# Mutating a minibinder against a pentatricopeptide repeat protein

The target is a mitochondrial pentatricopeptide repeat-containing protein from Capsicum baccatum, possibly just one domain of it.

Target sequence: MHRTVMNRLCKSGHTQKALSLLRLMEQENTKPDVYKYNIVIDALCKDANLHAAINLMNEMKQKGIPPDVVTYSSLIDGLCKLGQCEKVRTLFFEMVNLNIYPNVNTFNILIDGLCKEMKVQDAEEVMKHMV

Starting binder: MSLPEAYESLKEFLKEIRESPGKFTKEQAREAKRKIRDFREAAEEYVAFMSEEDKEEFERQLRRYEKLIDSLAA

Predicted complex (target, then binder):
Amino acid sequence: MHRTVMNRLCKSGHTQKALSLLRLMEQENTKPDVYKYNIVIDALCKDANLHAAINLMNEMKQKGIPPDVVTYSSLIDGLCKLGQCEKVRTLFFEMVNLNIYPNVNTFNILIDGLCKEMKVQDAEEVMKHMV
Amino acid sequence: MSLPEAYESLKEFLKEIRESPGKFTKEQAREAKRKIRDFREAAEEYVAFMSEEDKEEFERQLRRYEKLIDSLAA
Repeated sequence: MHRTVMNRLCKSGHTQKALSLLRLMEQENTKPDVYKYNIVIDALCKDANLHAAINLMNEMKQKGIPPDVVTYSSLIDGLCKLGQCEKVRTLFFEMVNLNIYPNVNTFNILIDGLCKEMKVQDAEEVMKHMV
Repeated sequence: MSLPEAYESLKEFLKEIRESPGKFTKEQAREAKRKIRDFREAAEEYVAFMSEEDKEEFERQLRRYEKLIDSLAA
């Protein structure tokens, strides 16, 4: 129930309401799982609110809810898209050191980030003439 | 080399090229492809447990990136 409502709220652009629902669960002695945190973290990343997303990941750690591959991949994706390379490096090392194993989505995010480090305008021009 | 180390090495090399004057050289392309090989080797332990579909997607994306590098070094 809470997961479905939170997912619908995030998709409709109501990220703050989804966060409030997460807080309400804690008041009702319903401990949010990693999946519920991940929904809100991903929404915050898509809203370009990376400070809040990182703070929420730190909160889940403090509450004994360990971040997983989805948590790290969402943050890395958001940081890559905003060009915060130093924070991407820090999170990627942390992820692997904690034995949180990258999946194919993680690798797609990483490879996409490498493409953005190239001279993108030159790359697009070359690809246009190759085809 | 660990996966994050291989990724960081490749990323820093590409950033260095992007920030330097001039066009992408064939020598730089060869070095980038060596670093992509290191990344692929470091990734093998994680890729080995993927479905065949996901392995194909990983390889397709890396090959596309290698072709892009070769194209830029013309």

Every structure here, and every gain, loss or tie in binding, is a computational estimate rather than a measurement.

## S to Q at position 20

Q: We begin with the starting binder as the parent sequence, replacing it only when a mutant improves on it. Its loop residue S20 has no steady target contact. Does S to Q at position 20 make binding tighter or looser?

A: Neither; predicted binding is about the same, so the parent sequence stays. Q20 only grazes target K119, probably too little to matter.

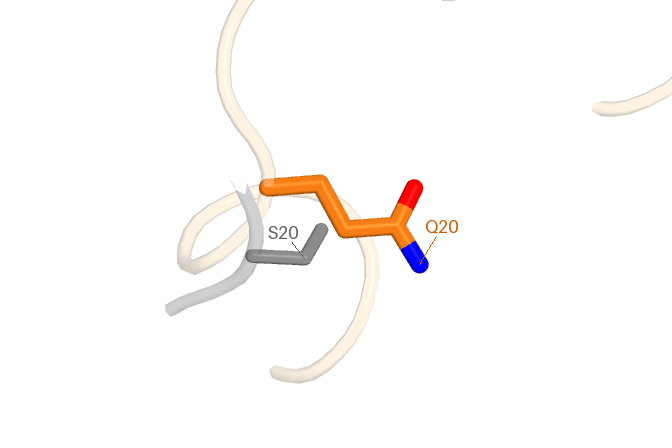
S to Q at position 20, with the old side chain gray and the new one orange; no target residue, blue in the close-ups, is near enough to be drawn. Here and below, any dashes link polar atoms that lie close in one sampled model; some don't hold up in repeat predictions, and the text doesn't count them.

## Y to F at position 46, L to M at position 62, Y to N at position 65

Q: Binder Y46, in helix 2, rests on target Y101, P102 and F107. In helix 3, L62 touches target I111, while Y65 covers target L114, C115 and M118 and hydrogen-bonds to the L114 backbone. Is binding better after these mutations, or not?

A: It is predicted to be far worse. The mutant has no reliable placement on the target, and no single mutation can be blamed.

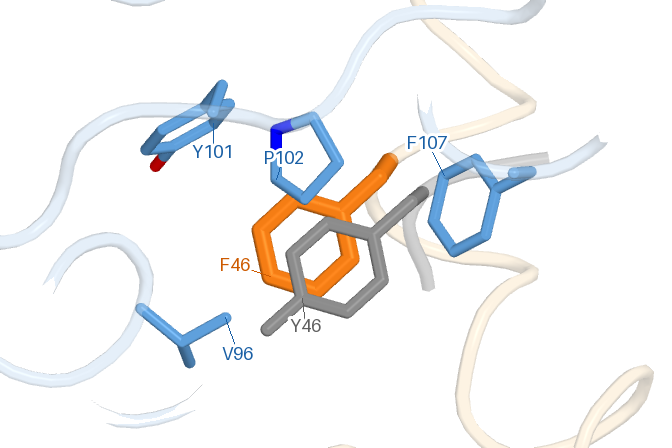
Y to F at position 46, with target V96, Y101, P102 and F107.

## Y to G at position 46

Q: What does replacing binder Y46 with G, removing the ring that meets target Y101, P102 and F107, do to the complex?

A: It weakens it greatly in the prediction. G46 merely brushes target Y101. With no side chain, it presumably leaves this hydrophobic patch uncovered, and glycine also tends to destabilize helices.

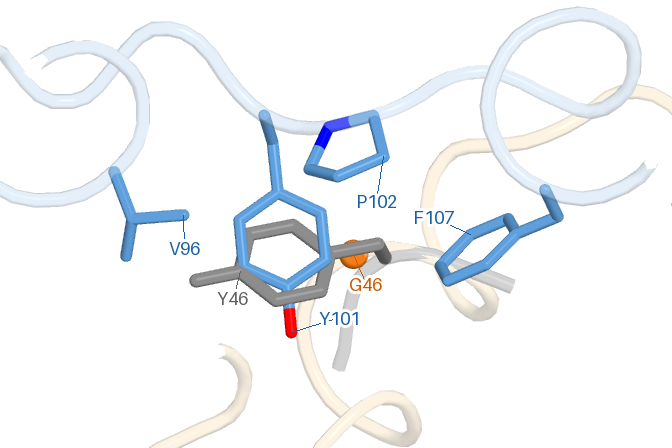
Y to G at position 46, with target V96, Y101, P102 and F107.

## Y to M at position 46

Q: Is a flexible, hydrophobic M in place of binder Y46, against the same target patch, likely to harm binding?

A: Yes, the predicted harm is large. M46 reaches target V96, Y101 and P102 but misses F107. Hydrophobicity alone seems insufficient; the flat ring may matter.

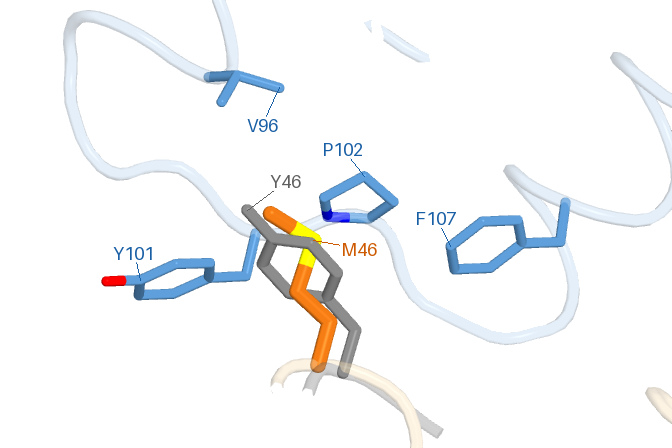
Y to M at position 46, with target V96, Y101, P102 and F107.

## L to K at position 10

Q: Binder L10, in helix 1, lies against target L114. Is binding lost with L to K at position 10?

A: Yes, predicted binding falls sharply, and no dependable bound arrangement emerges. Burying a charge here is probably costly, for the interface or for the binder's own fold.

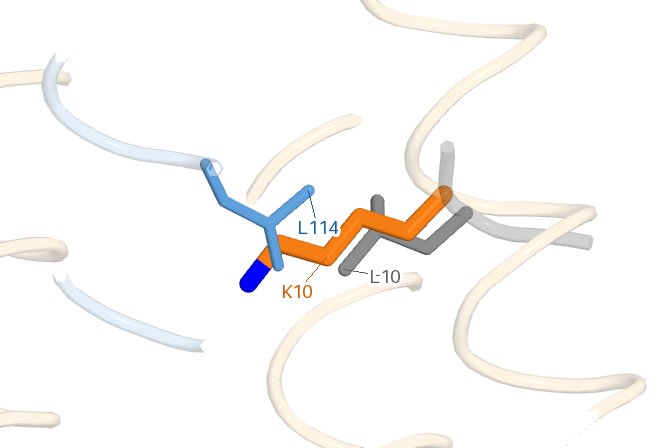
L to K at position 10, with target L114.

## P to L at position 4

Q: Early in helix 1, binder P4 nestles against target F92, F93 and V96. Is the L mutant worse at binding than the parent sequence?

A: Yes, it is predicted to be worse. L4 keeps only F92, and binder E5 and Y7 lose touch with target F93 and F92, respectively. Compact, rigid proline may seat this end of the helix better.

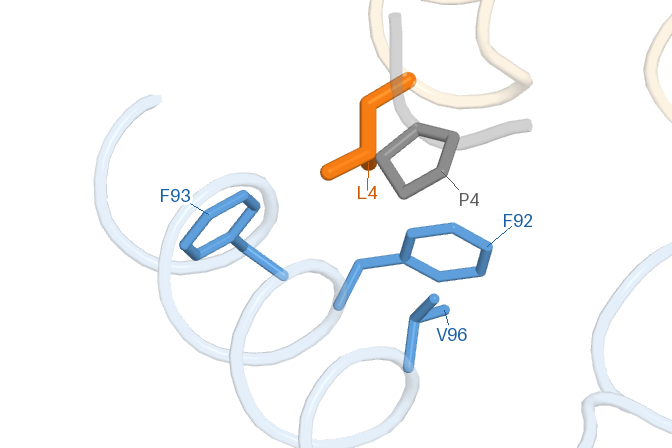
P to L at position 4, with target F92, F93 and V96.

## L to K at position 3, E to Q at position 5, Y to E at position 65

Q: Binder L3 touches target F92 and F107, E5 touches target F93, and Y65 covers target L114, C115 and M118. Will this mutant bind more tightly or more loosely?

A: More loosely, the prediction says, and in a different orientation. K3 and E65 find no steady partners, and Q5 just skims target N108. Charges plausibly suit these hydrophobic sites poorly, though their effects cannot be separated.

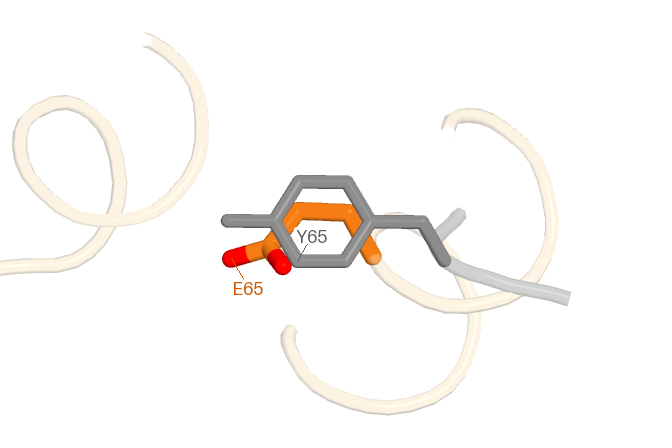
Y to E at position 65, with the old binder laid onto the new pose and no target residue near enough to be drawn.

## Y to F at position 7

Q: Binder Y7, in helix 1, contacts target F92, L110 and L114 and hydrogen-bonds to the L110 backbone. Is binding better with F, which lacks the hydroxyl, or not?

A: No, it is predicted to be worse. F7 keeps L110 and L114 and gains target C80 and V88, but loses F92 and the hydrogen bond. The shifted packing or the missing bond may be responsible, at least with these neighbours.

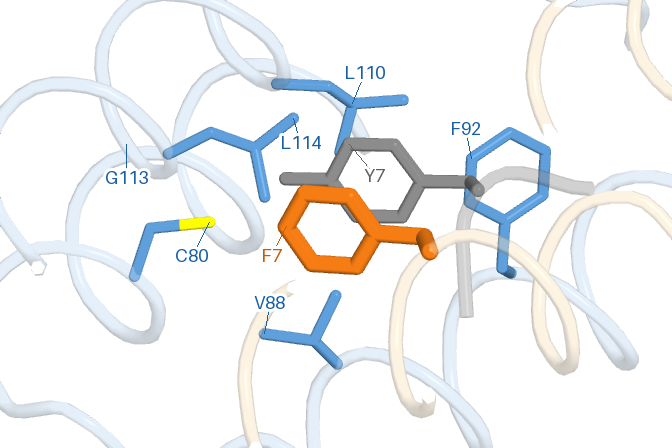
Y to F at position 7, with target C80, V88, F92, L110 and L114.

## L to Y at position 3, L to R at position 14, R to K at position 18

Q: In helix 1, L3 meets target F92 and F107, and L14 meets target L114 and M118. Binder R18 forms a salt bridge and a backbone hydrogen bond with target E117. What do these mutations do to the strength of the complex?

A: They are predicted to weaken it severely, leaving no trustworthy structure of the pair. Crowding at position 3 and a buried charge at 14 are both possible causes.

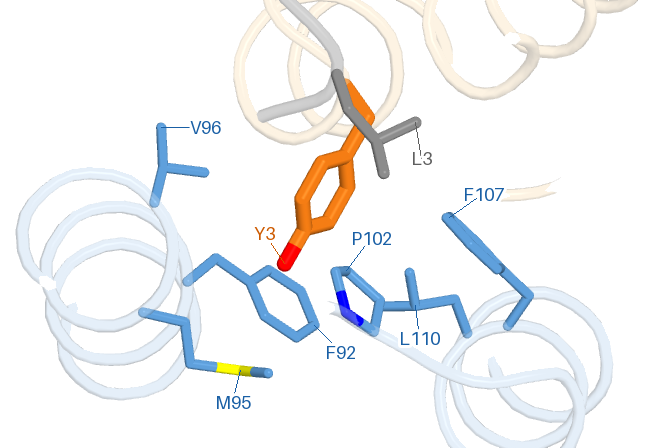
L to Y at position 3, with target F92, V96, P102, F107 and L110.

## Y to R at position 46

Q: Binder Y46 sits on target Y101, P102 and F107. Is Y to R at position 46 likely to be harmful?

A: Yes, very harmful in the prediction. R46 touches all the same residues, so contacts alone do not explain the loss. Taken with G and M, it suggests that this patch prefers an uncharged aromatic ring.

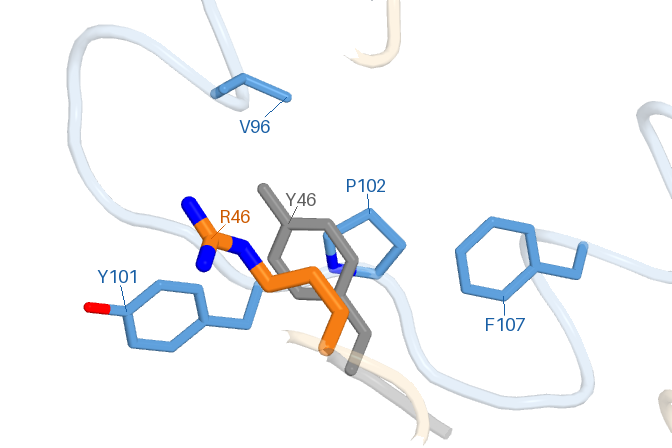
Y to R at position 46, with target V96, Y101, P102 and F107.

## P to L at position 4, L to F at position 14, D to E at position 54

Q: Binder P4 contacts target F92, F93 and V96, L14 contacts target L114 and M118, and D54, in helix 3, contacts target V104. Is binding lost with these mutations?

A: Yes, the computed decline is steep. L4 loses V96, F14 loses L114, and E54 stays on V104. Binder Y7 also loses its hydrogen bond. L4 is unfavorable alone, but the share of the other mutations is unknown.

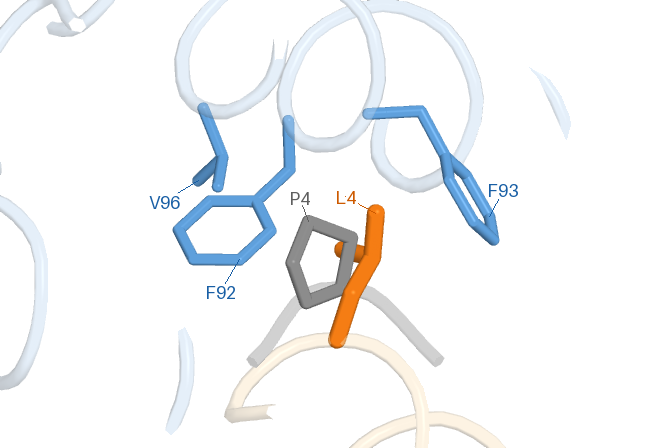
P to L at position 4, with target F92, F93 and V96.

## E to K at position 8

Q: Binder E8, in helix 1, forms a salt bridge with target R89. Is the K mutant worse at binding than the parent sequence?

A: Yes, far worse by prediction. K8 has no lasting target contact. Reversing the charge removes the salt bridge and likely turns attraction to R89 into repulsion.

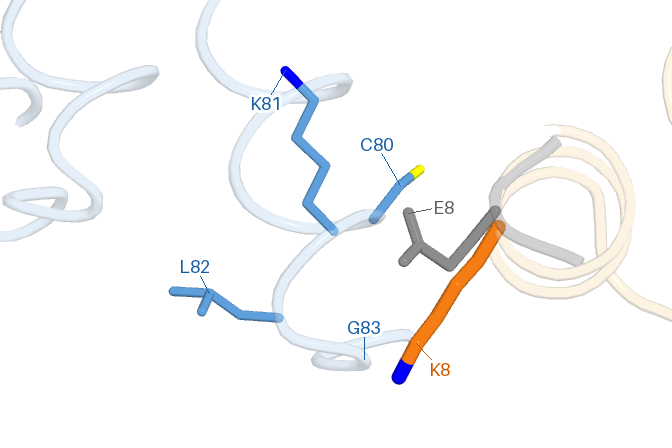
E to K at position 8, with the old binder laid onto the new pose and target C80, K81, L82 and G83 drawn.

## Y to F at position 7, L to I at position 14, R to V at position 18

Q: Binder Y7 hydrogen-bonds to target L110, L14 lies on target L114 and M118, and R18 pairs with target E117. Does this mutant bind more tightly or more loosely?

A: Neither; predicted binding is comparable, and the parent sequence stays. F7 touches target F92, L110 and L114, I14 and V18 both meet target M118, and binder K11 now forms a salt bridge with E117. These contacts may offset the losses, so neither the Y7 hydroxyl nor R18 looks indispensable.

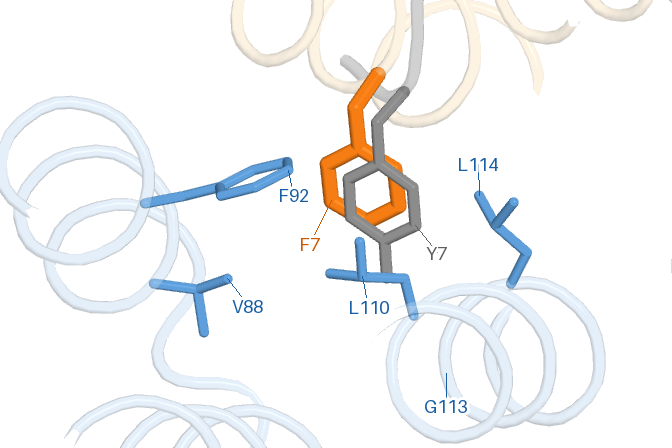
Y to F at position 7, with target V88, F92, L110 and L114.

## L to V at position 3

Q: Binder L3 lies against target F92 and F107. Is binding better after L to V at position 3, or not?

A: Better, yes, as predicted, and this mutant becomes the parent sequence. V3 keeps both partners. Binder S2 gains target F93, P4 gains R89 and E8 gains C85, while a few nearby contacts disappear. The smaller hydrophobic side chain may let helix 1 settle more comfortably.

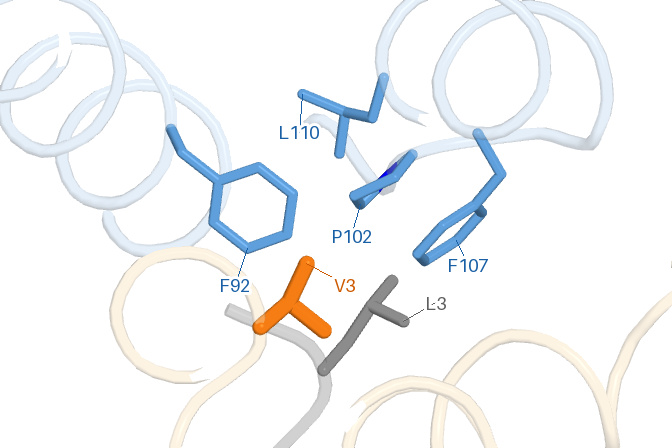
L to V at position 3, with target F92, P102, F107 and L110.

## F to R at position 49, Y to L at position 65, L to A at position 72

Q: Binder F49, in helix 2, has no steady target partner. In helix 3, Y65 touches target L114 and C115 and hydrogen-bonds to the L114 backbone, while L72 touches target M118. What do these mutations do to the complex?

A: They strengthen it in the prediction, and all three join V3 in the parent sequence. R49 lies against target Y101, L65 keeps L114 and C115 without the hydrogen bond, and A72 hardly reaches M118. Binder R64 gains a salt bridge with target D112, though it also nears the like-charged K119. The new contacts may explain the gain, but no mutation can claim it alone.

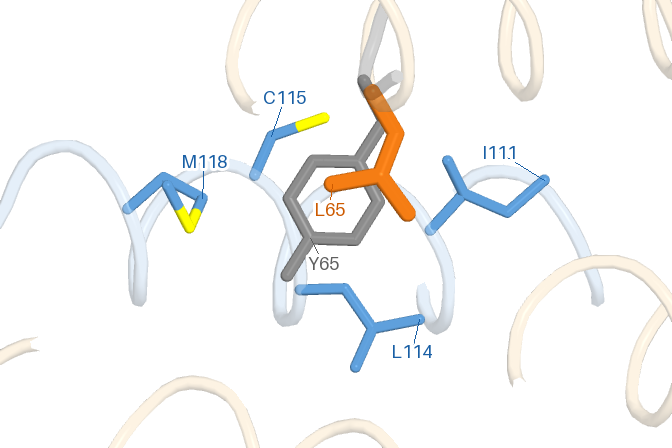
Y to L at position 65, with target I111, L114, C115 and M118.

## M to F at position 50

Q: Binder M50, in a loop, contacts target N103, V104 and F107. Is M to F at position 50 likely to be harmful?

A: No, it is predicted to be neutral and is not kept. F50 touches the same residues, so either hydrophobic side chain apparently serves.

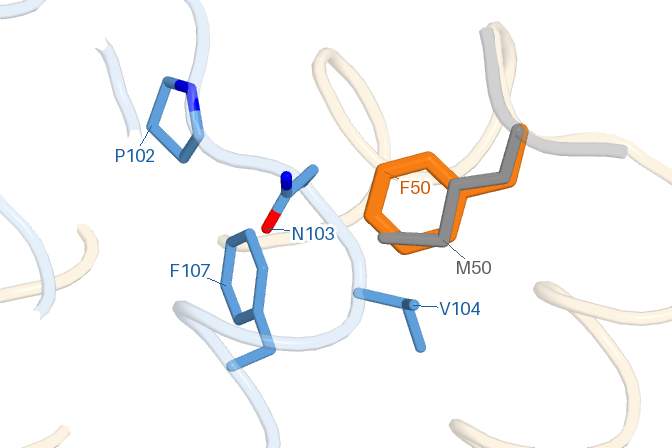
M to F at position 50, with target P102, N103, V104 and F107.

## K to F at position 11

Q: Binder K11, in helix 1, runs along target C85 and L114 and forms a salt bridge with target E117. Is binding lost with F here?

A: No, predicted binding is preserved, and the parent sequence stays. F11 touches those residues and target G83 as well. Extra packing may compensate for the lost salt bridge.

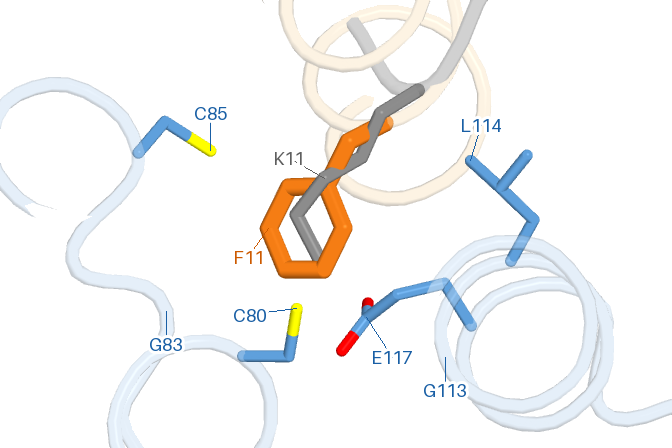
K to F at position 11, with target G83, C85, L114 and E117.

## Y to W at position 7, R to K at position 18, D to M at position 54

Q: Binder Y7 now rests on target L110 and L114, R18 pairs with target E117 and touches V120, and D54 meets target V104. Is this mutant worse at binding than the parent sequence?

A: Yes, it is predicted to be worse. W7 trades L114 for target V88, K18 only grazes E117 and V120, and M54 stays on V104. The bulkier ring or the lost E117 bonds could contribute, but neither is tested alone.

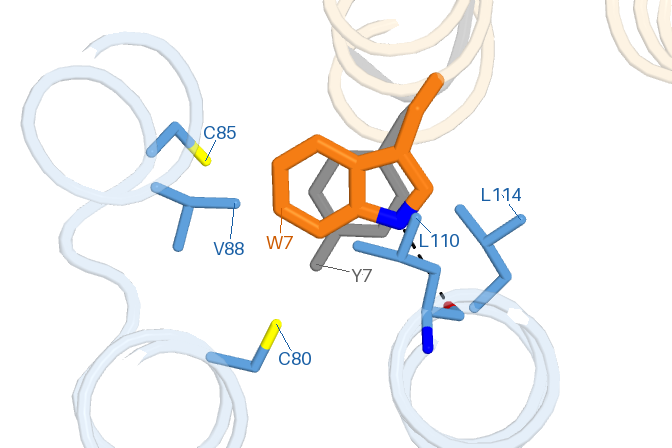
Y to W at position 7, with target C80, C85, V88, L110 and L114.

## What the target wants from a binder

The best design carries L to V at position 3, F to R at position 49, Y to L at position 65 and L to A at position 72. It is predicted to bind far better than the starting binder, with a confidently modelled interface.

Final binder: MSVPEAYESLKEFLKEIRESPGKFTKEQAREAKRKIRDFREAAEEYVARMSEEDKEEFERQLRRLEKLIDSAAA

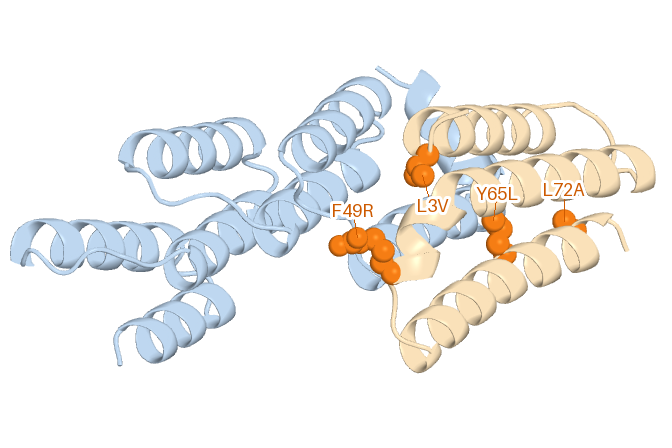
The final complex, with the target pale blue, the binder pale orange and the mutated side chains as orange spheres.

The predictions favor hydrophobic cover over target F92, F107, L110, I111, L114 and M118. On the binder, that means a small V at position 3, P at 4, an aromatic residue at 7 (preferably Y), L at 10, L or I at 14 and, especially, Y at 46 against target Y101, P102 and F107. Position 50 accepts M or F, and L serves at 65 alongside R49 and A72.

Among the charged contacts, the predictions strongly favor binder E8 opposite target R89. Binder R64 pairs with target D112 in the best design but is not tested itself, while the salt bridges from positions 11 and 18 to target E117 each appear replaceable by packing.

The predictions argue against K at position 8 or 10, L at 4, and G, M or R at 46. Charges at 3, 14 and 65 are also suspect, although they appear only in combination with other mutations.